Designing a minibinder against RimM

The binder covers a surface of strands and loops on ribosome maturation factor RimM, where hydrophobic side chains lie among charged ones. It has 65 residues, forming a long opening loop and two helices.

Target: MEKDMEKLRLGKVTAAVGLKGELRVYPYTDYKEKFEEIDYVLIDERRFPIEKVRYMKDMAVLKLSGIDDRTGAEGYKGKELFIFRKDAPPLPEDTYYVKYLIGLDVLDEEGKRVGRLKEVMLYEAHDIYMIEPDDGEKPFPVPAVEEFIKEVDLEKKVIIVRLIEGLREL

Starting binder: RVHYPDDMEGAALEFGGKPVEEATPEQRARWREALEMLIRMFRPRASNPRYRRYLENYEAALALL

A model of the two together, with the target as the first chain:
Amino acid sequence: MEKDMEKLRLGKVTAAVGLKGELRVYPYTDYKEKFEEIDYVLIDERRFPIEKVRYMKDMAVLKLSGIDDRTGAEGYKGKELFIFRKDAPPLPEDTYYVKYLIGLDVLDEEGKRVGRLKEVMLYEAHDIYMIEPDDGEKPFPVPAVEEFIKEVDLEKKVIIVRLIEGLREL
Amino acid sequence: RVHYPDDMEGAALEFGGKPVEEATPEQRARWREALEMLIRMFRPRASNPRYRRYLENYEAALALL
């Protein structure tokens, strides 16, 4: 229910392009081709169907229904584009947007609450989850690999971790 | 797995979606502490090849800070 109303940030309008209302957009996602896989964007809570998508270097150029000339398009410079989460293309298995992981409840393998996910350190080898314990102790790191991150359930807002001896003794 | 939009810089550490080069001194200190905790945890266990690889990764990441 709540996830159906949640929005994903897709990118930011940087300029009007041409005379027919196209918007140049800096994409925030790894998969800028996602604009070809979705039917609309939200700007200021308003829904704009996507009519055409093309690409310029690292930018997307969108023609949106209802924005039909340069003057109209100029009014959207600086605005961010969103989509409701339910309408976004699925990510690959075991792949998550960091924003949806932050704040999840962290439990151990026996179901005992450990704390909450505070941060994700992104690194090419593997990510590191920073867990903020409930008891007021310092956040501690857990490698985001299969041995230690046993389950991520975005619907239940829970992460199951395997804690090894010594991780929290600092 | 976690995805973010731009990893062209390779080993960049991100904090809230920003490259490590844009991190404040406070953010850098927090990341350094986390990596140091992991290094301390895995160094005694480096006889395990998988944990040795983790250790090497964390030492490399720390060098970027």
């Amino acid at each position: 229910m709540e996830k159906d109303m949640e929005k994903l940030r897709l990118g930011k309008v940087t300029a009007a392009v041409g005379l027919k209302g196209e918007l140049r957009v800096y994409p925030y996602t790894d998969y800028k081709e996602k604009f070809e896989e979705i039917d609309y964007v939200l700007i200021d809570e308003r829904r704009f169907p996507i009519e055409k998508v093309r690409y310029m270097k690292d930018m997307a150029v969108l023609k949106l229904s209802g924005i039909d000339d340069r003057t109209g398009a100029e009014g959207y410079k600086g605005k961010e584009l969103f989509i409701f989460r339910k309408d976004a293309p699925p990510l690959p298995e075991d792949t998550y947007y960091v924003k949806y992981l932050i704040g999840l409840d962290v439990l151990d393998e026996e179901g005992k609450r450990v704390g909450r996910l505070k941060e994700v350190m992104l690194y090419e080898a593997h990510d590191i989850y920073m867990i903020e314990p409930d008891d007021g102790e310092k956040p501690f790191p857990v490698p985001a690999v299969e041995e230690f991150i046993k389950e991520v359930d975005l619907e239940k807002k829970v992460i199951i971790v395997r804690l090894i001896e010594g991780l929290r003794e600092l | 797995r976690v995805h973010y939009p731009d990893d062209m810089e390779g080993a960049a550490l991100e904090f809230g979606g920003k490259p490590v080069e844009e991190a404040t001194p406070e953010q850098r200190a927090r990341w350094r502490e986390a990596l140091e905790m992991l290094i301390r945890m895995f160094r005694p266990r480096a006889s395990n090849p998988r944990y040795r690889r983790y250790l090497e990764n964390y030492e490399a990441a720390l060098a970027l800070l």

All structures and binding effects here come from computation, not experiment. Each round mutates the reference, the best binder so far.

Round 1. Would D6Y/E14L/L38W be predicted to bind better or worse than the reference?

Result: Far worse. No reliable binding arrangement emerges. Binder Leu38 had nestled against the target's Ile128, Pro141 and Pro143, where tryptophan may be too bulky, although the loop mutations could also be responsible.

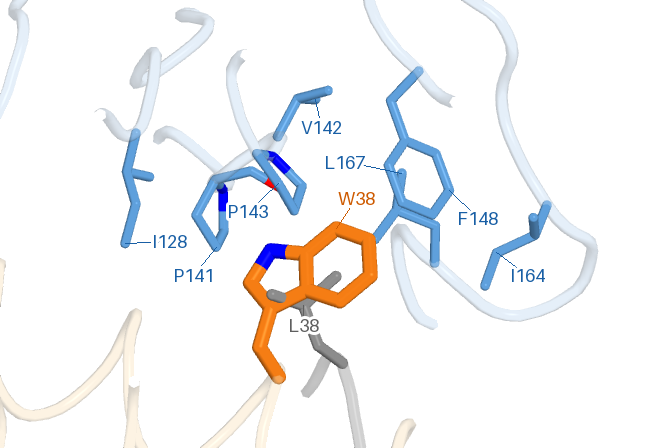
L38W near target Ile128, Pro141 and Pro143, with the old side chain gray, the new orange and target residues blue. Only one of the repeated predictions is pictured each time, with dashes for its possible hydrogen bonds; the discussion ignores those that don't recur across predictions.

Round 2. Does R1N/A11L/L38V increase predicted binding, decrease it or leave it unchanged?

Result: Decreased. The binder moves, its Asn1 loses the backbone hydrogen bond to target Asp94, and its Leu11 finds no lasting partner. The shorter Val38 no longer reaches target Pro143, perhaps underfilling that hydrophobic patch.

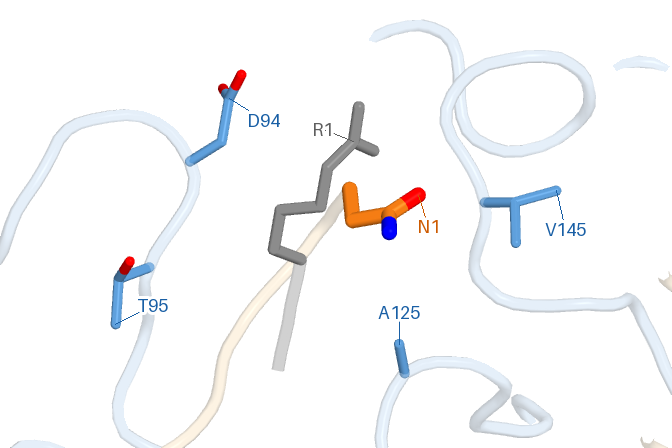
R1N near target Asp94 and Thr95.

Round 3. Claim: H3F/A34L/N57F is a better predicted binder than the reference. Agree or disagree?

Result: Disagree; it is predicted to bind worse. Binder position 3 trades a hydrogen bond to target Asp30 for contact with Tyr96, Val98, Leu122 and Asp127. The larger helix residues Leu34 and Phe57 reach no new partners, so their bulk may add little.

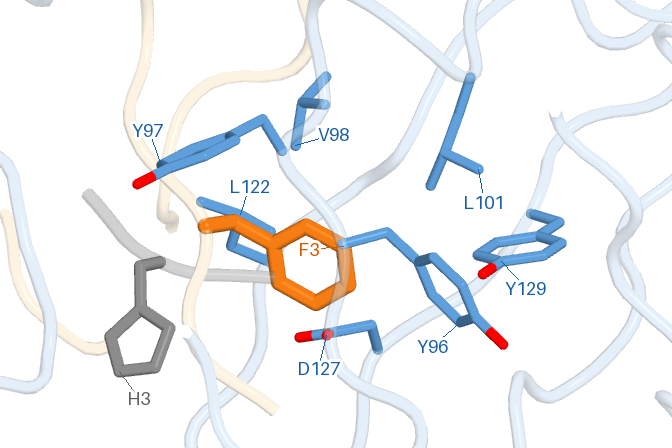
H3F near target Tyr96, Val98 and Leu122, with the old binder overlaid on the new pose.

Round 4. True or false: V2R/M37Q/Y54W is expected to outperform the reference.

Result: False, the two roughly tie. As the binder resettles, its Arg2 exchanges contact with target Val98 and Val120 for backbone hydrogen bonds to Asp94 and Tyr96. Binder Trp54 gains target Pro143, Val145 and Phe148, while Gln37 loses target Leu170. Gains and losses may cancel.

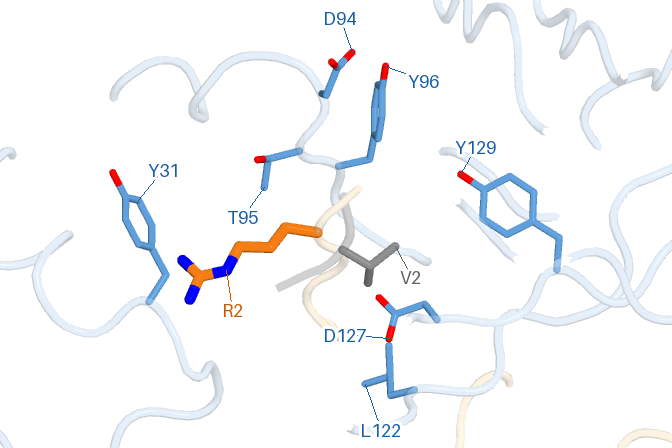
V2R near target Asp94, Thr95 and Tyr96.

Round 5. Is P5M/G10R/Y58R predicted to enhance affinity, reduce it or be neutral?

Result: Strongly affinity-reducing. The complex cannot be modelled with confidence. Binder Tyr58 had hydrogen-bonded to target His126 and rested against Ile128, a fit arginine may not reproduce. Replacing proline and glycine could also reshape the binder's loop, where Pro5 touched target Tyr28.

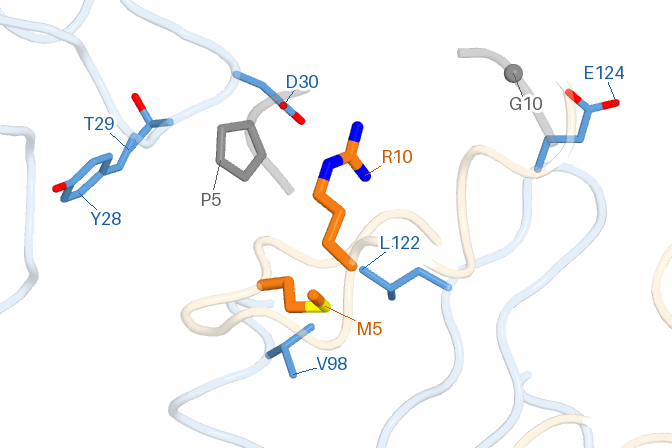
P5M/G10R near target Tyr28, Asp30 and Leu122, with the variant overlaid on the earlier pose.

Round 6. Would E33D be predicted to bind better or worse than the reference?

Result: Better, and it becomes the reference. In the binder's first helix, Asp33 keeps the salt bridge to target Lys138 and now also rests against it, suggesting a snugger pairing. Farther away, binder Arg1 gains a hydrogen bond to the backbone of target Ile149.

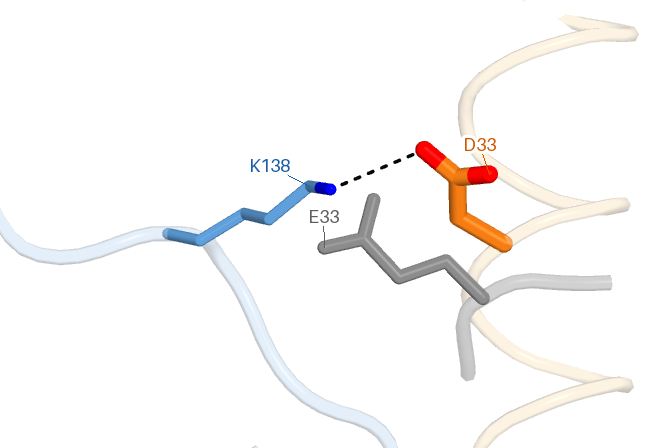
E33D beside target Lys138.

Round 7. Does Y4R/D6P/M41H increase predicted binding, decrease it or leave it unchanged?

Result: Increased, and all three mutations carry forward. Binder position 4 gives up extensive contacts, including backbone bonds to target Tyr96 and Val98, and meets Leu122 instead. Binder Pro6 touches target Thr29, while His41 keeps target Ile164 but loses Leu167. The binder repositions so that its Glu14 pairs backbones with target Leu122 and its Leu13 lies against Met121 and Tyr123. That seating may explain the gain, though no single mutation can be credited.

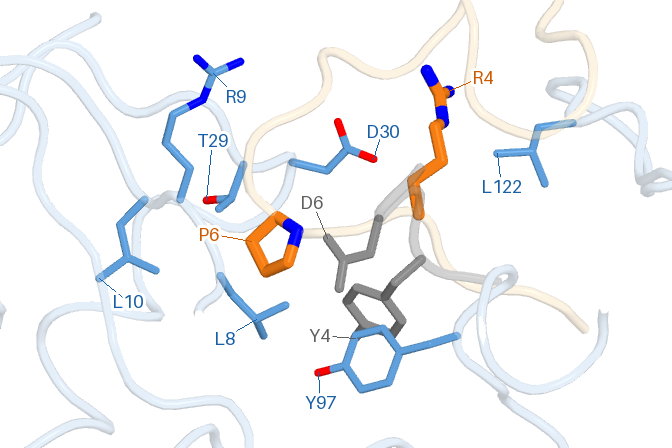
Y4R/D6P near target Thr29, Asp30 and Leu122.

Round 8. Claim: D7E/E14F/M37H is a better predicted binder than the reference. Agree or disagree?

Result: Disagree; predicted binding weakens. Binder Glu7 retains the salt bridge to target Arg9, and Phe14 the backbone pairing. Binder His37 bonds to target Leu167's backbone but loses Lys138 and Phe140, and binder Gln27 loses its hydrogen bond to target Glu119. Flexible methionine may suit this largely hydrophobic spot better.

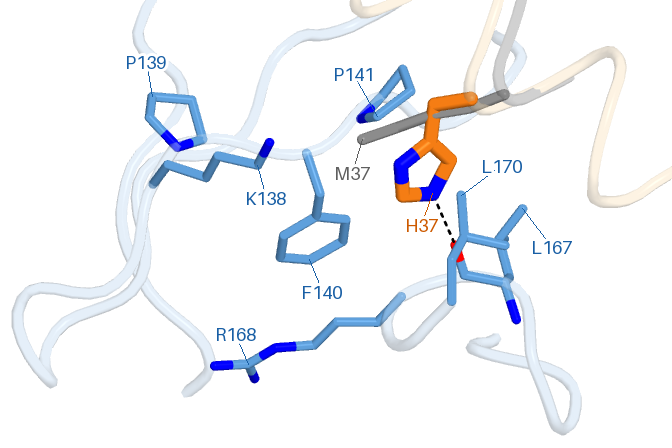
M37H near target Phe140, Pro141 and Leu167.

Round 9. True or false: G16N/D33E/R50K is expected to outperform the reference.

Result: True, and it takes over as the reference. Binder Asn16 keeps the backbone pairing with target Val120, adds a side-chain hydrogen bond to that backbone and touches Glu119. Binder Glu33, now restored, and Lys50 preserve the salt bridges to target Lys138 and Glu147. Asn16 is a plausible source of the gain but is not tested alone.

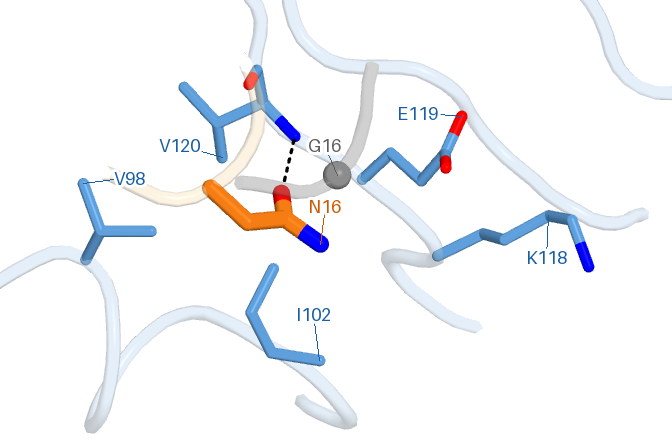
G16N beside target Glu119 and Val120.

Round 10. Is E9P/E14R/N57H predicted to enhance affinity, reduce it or be neutral?

Result: Affinity-neutral. Binder Pro9 meets target Asp58, Arg14 adds hydrogen bonds to target Tyr26 and Pro27, and His57 spreads along the target loop from Tyr123 to His126. These extra contacts bring no clear net benefit.

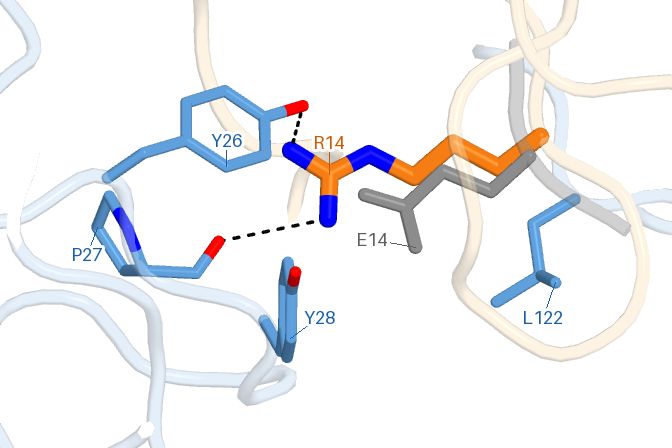
E14R near target Tyr26, Pro27 and Leu122.

Round 11. Would N57H alone be predicted to bind better or worse than the reference?

Result: Neither; about the same. In the binder's second helix, Asn57 touches just target Ala125, whereas histidine also reaches Tyr123 and Glu124 and bonds to His126's backbone. Those polar contacts may only repay the cost of displacing water.

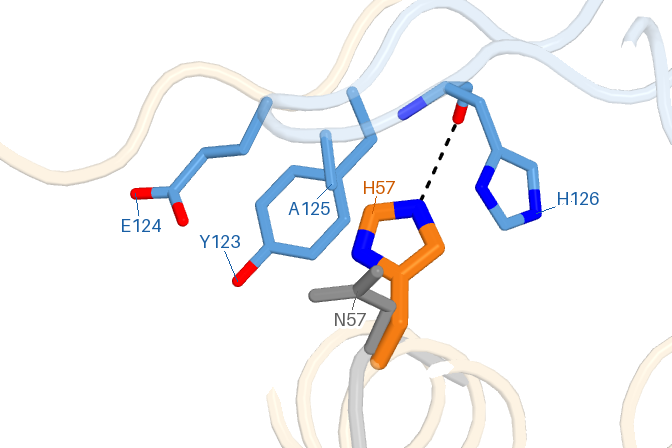
N57H beside target Tyr123, Glu124, Ala125 and His126.

Round 12. Does R1Y/A12F/W31K increase predicted binding, decrease it or leave it unchanged?

Result: Greatly decreased. Binder Trp31 had hydrogen-bonded to target Glu119 and covered Val120, Met121, Ile128 and Met130; lysine keeps only Met121. The binder shifts, its Tyr1 and Glu14 lose backbone bonds to target Asp94 and Leu122, and its Phe12 finds no stable contact. Swapping a broad ring for a charge on this hydrophobic surface is the likeliest cause.

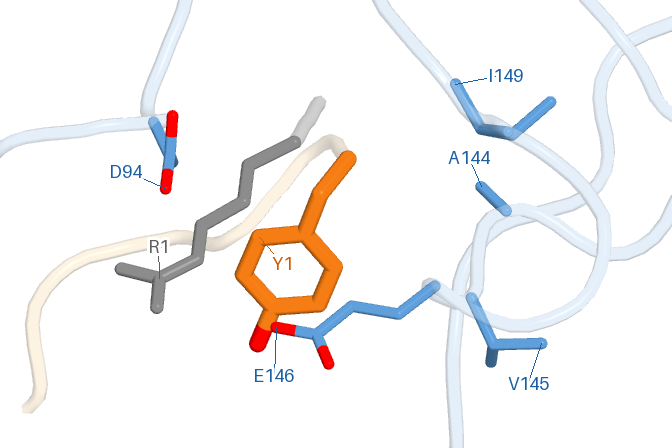
R1Y near target Asp94, Val145 and Glu146, with the old binder overlaid on the new pose.

Round 13. Claim: R4K/R30F/E33M is a better predicted binder than the reference. Agree or disagree?

Result: Disagree; it is expected to bind worse. Binder Lys4 gains a salt bridge to target Asp127, but Phe30 and Met33 forfeit those to target Glu119 and Lys138. Losing the helix's charge pairs probably outweighs both that gain and relief from repulsion between binder Arg30 and target Lys118.

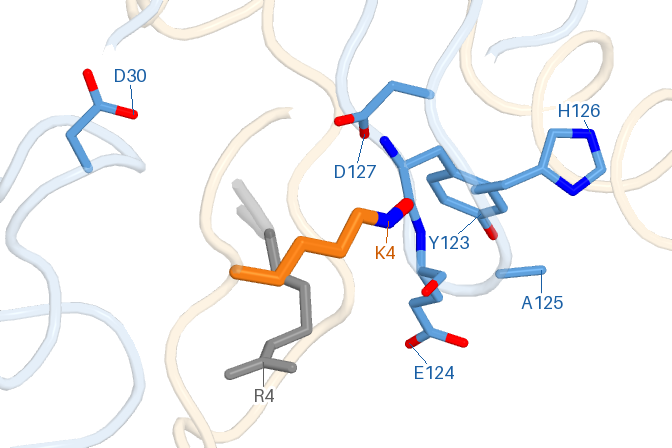
R4K near target Tyr123, Glu124 and Asp127.

Round 14. True or false: A11N/N57V/A61E is expected to outperform the reference.

Result: False, it underperforms. Binder Asn11 stays clear of the target, and Val57 still touches target Ala125. Binder Glu61 puts a charge against target Met121 and Tyr123, where alanine may sit more comfortably.

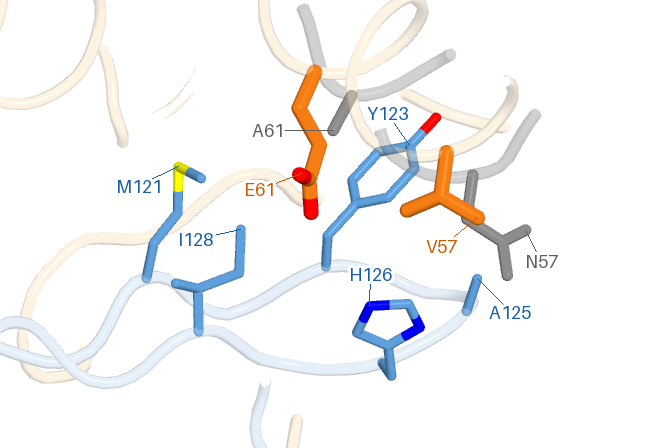
A61E/N57V near target Met121, Tyr123 and Ala125.

Round 15. Is F15Y predicted to enhance affinity, reduce it or be neutral?

Result: Affinity-reducing. Phe15 in the binder's loop leans on target Met121, whereas tyrosine merely grazes Val120. Binder Gln27 also loses its bond to target Glu119. The added hydroxyl seems ill suited to this nonpolar contact.

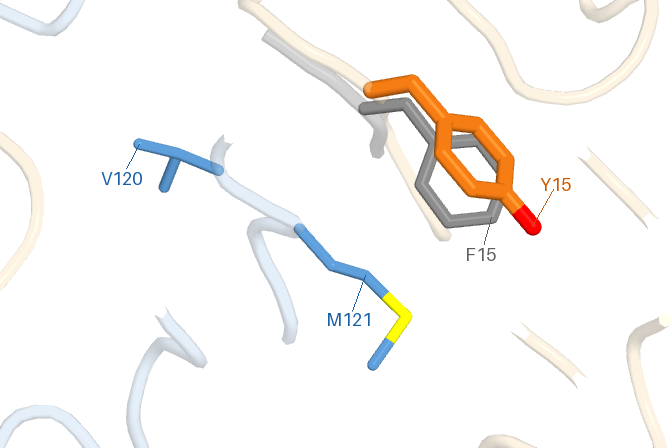
F15Y near target Val120 and Met121.

Round 16. Would G17Y be predicted to bind better or worse than the reference?

Result: Worse. Binder Gly17 hardly meets the target, while tyrosine reaches its Val98 and Leu122. The contacts do not explain the decline; the loop may need glycine's backbone freedom.

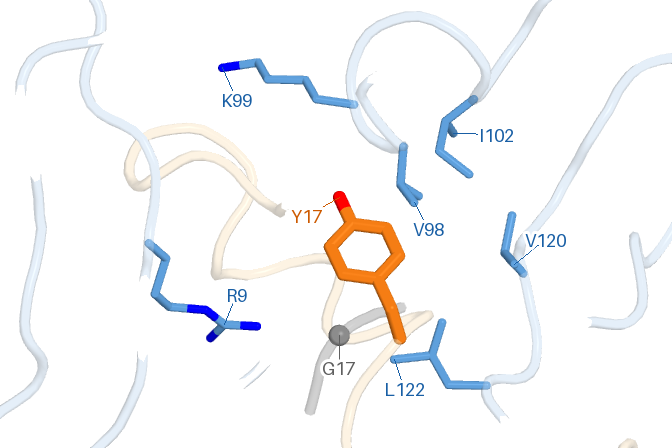
G17Y near target Val98 and Leu122.

The best design comes from round 9 and differs from the start by Y4R/D6P/G16N/M41H/R50K. It is predicted to bind far better, with a confidently modelled interface.

Final binder: RVHRPPDMEGAALEFNGKPVEEATPEQRARWREALEMLIRHFRPRASNPKYRRYLENYEAALALL

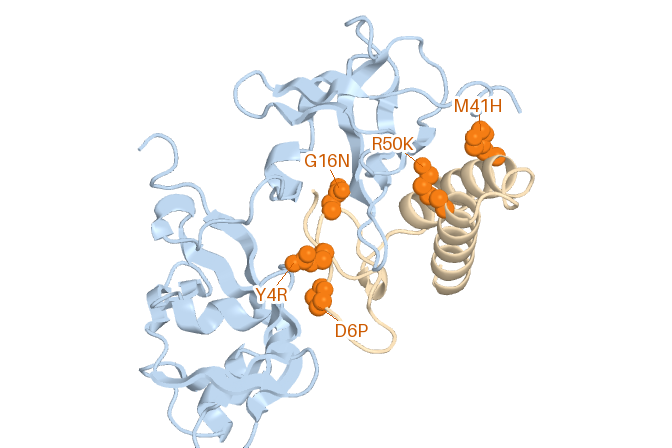
The final complex, with the target pale blue, the binder pale orange and side chains changed from the start as orange spheres.

The predictions favor a hydrophobic center, with binder Trp31 over target Met121, Ile128 and Met130, Leu38 against target Pro141 and Pro143, and Met37 beside them. They favor a binder loop that pairs with the target's backbone at Val120 and Leu122, keeping Phe15 and Gly17 on either side of Asn16. In the second helix, they favor Tyr58 against target His126 and a small residue at 61.

At the edges, the favored binder has Arg30 for target Glu119, an acid at 33 for target Lys138 and a base at 50 for target Glu147. The predictions discourage charges on hydrophobic patches, resizing Leu38 and adding bulk merely to gain contacts, although only the preferences at 15 and 17 and the shorter acid's gain at 33 are backed by single mutations.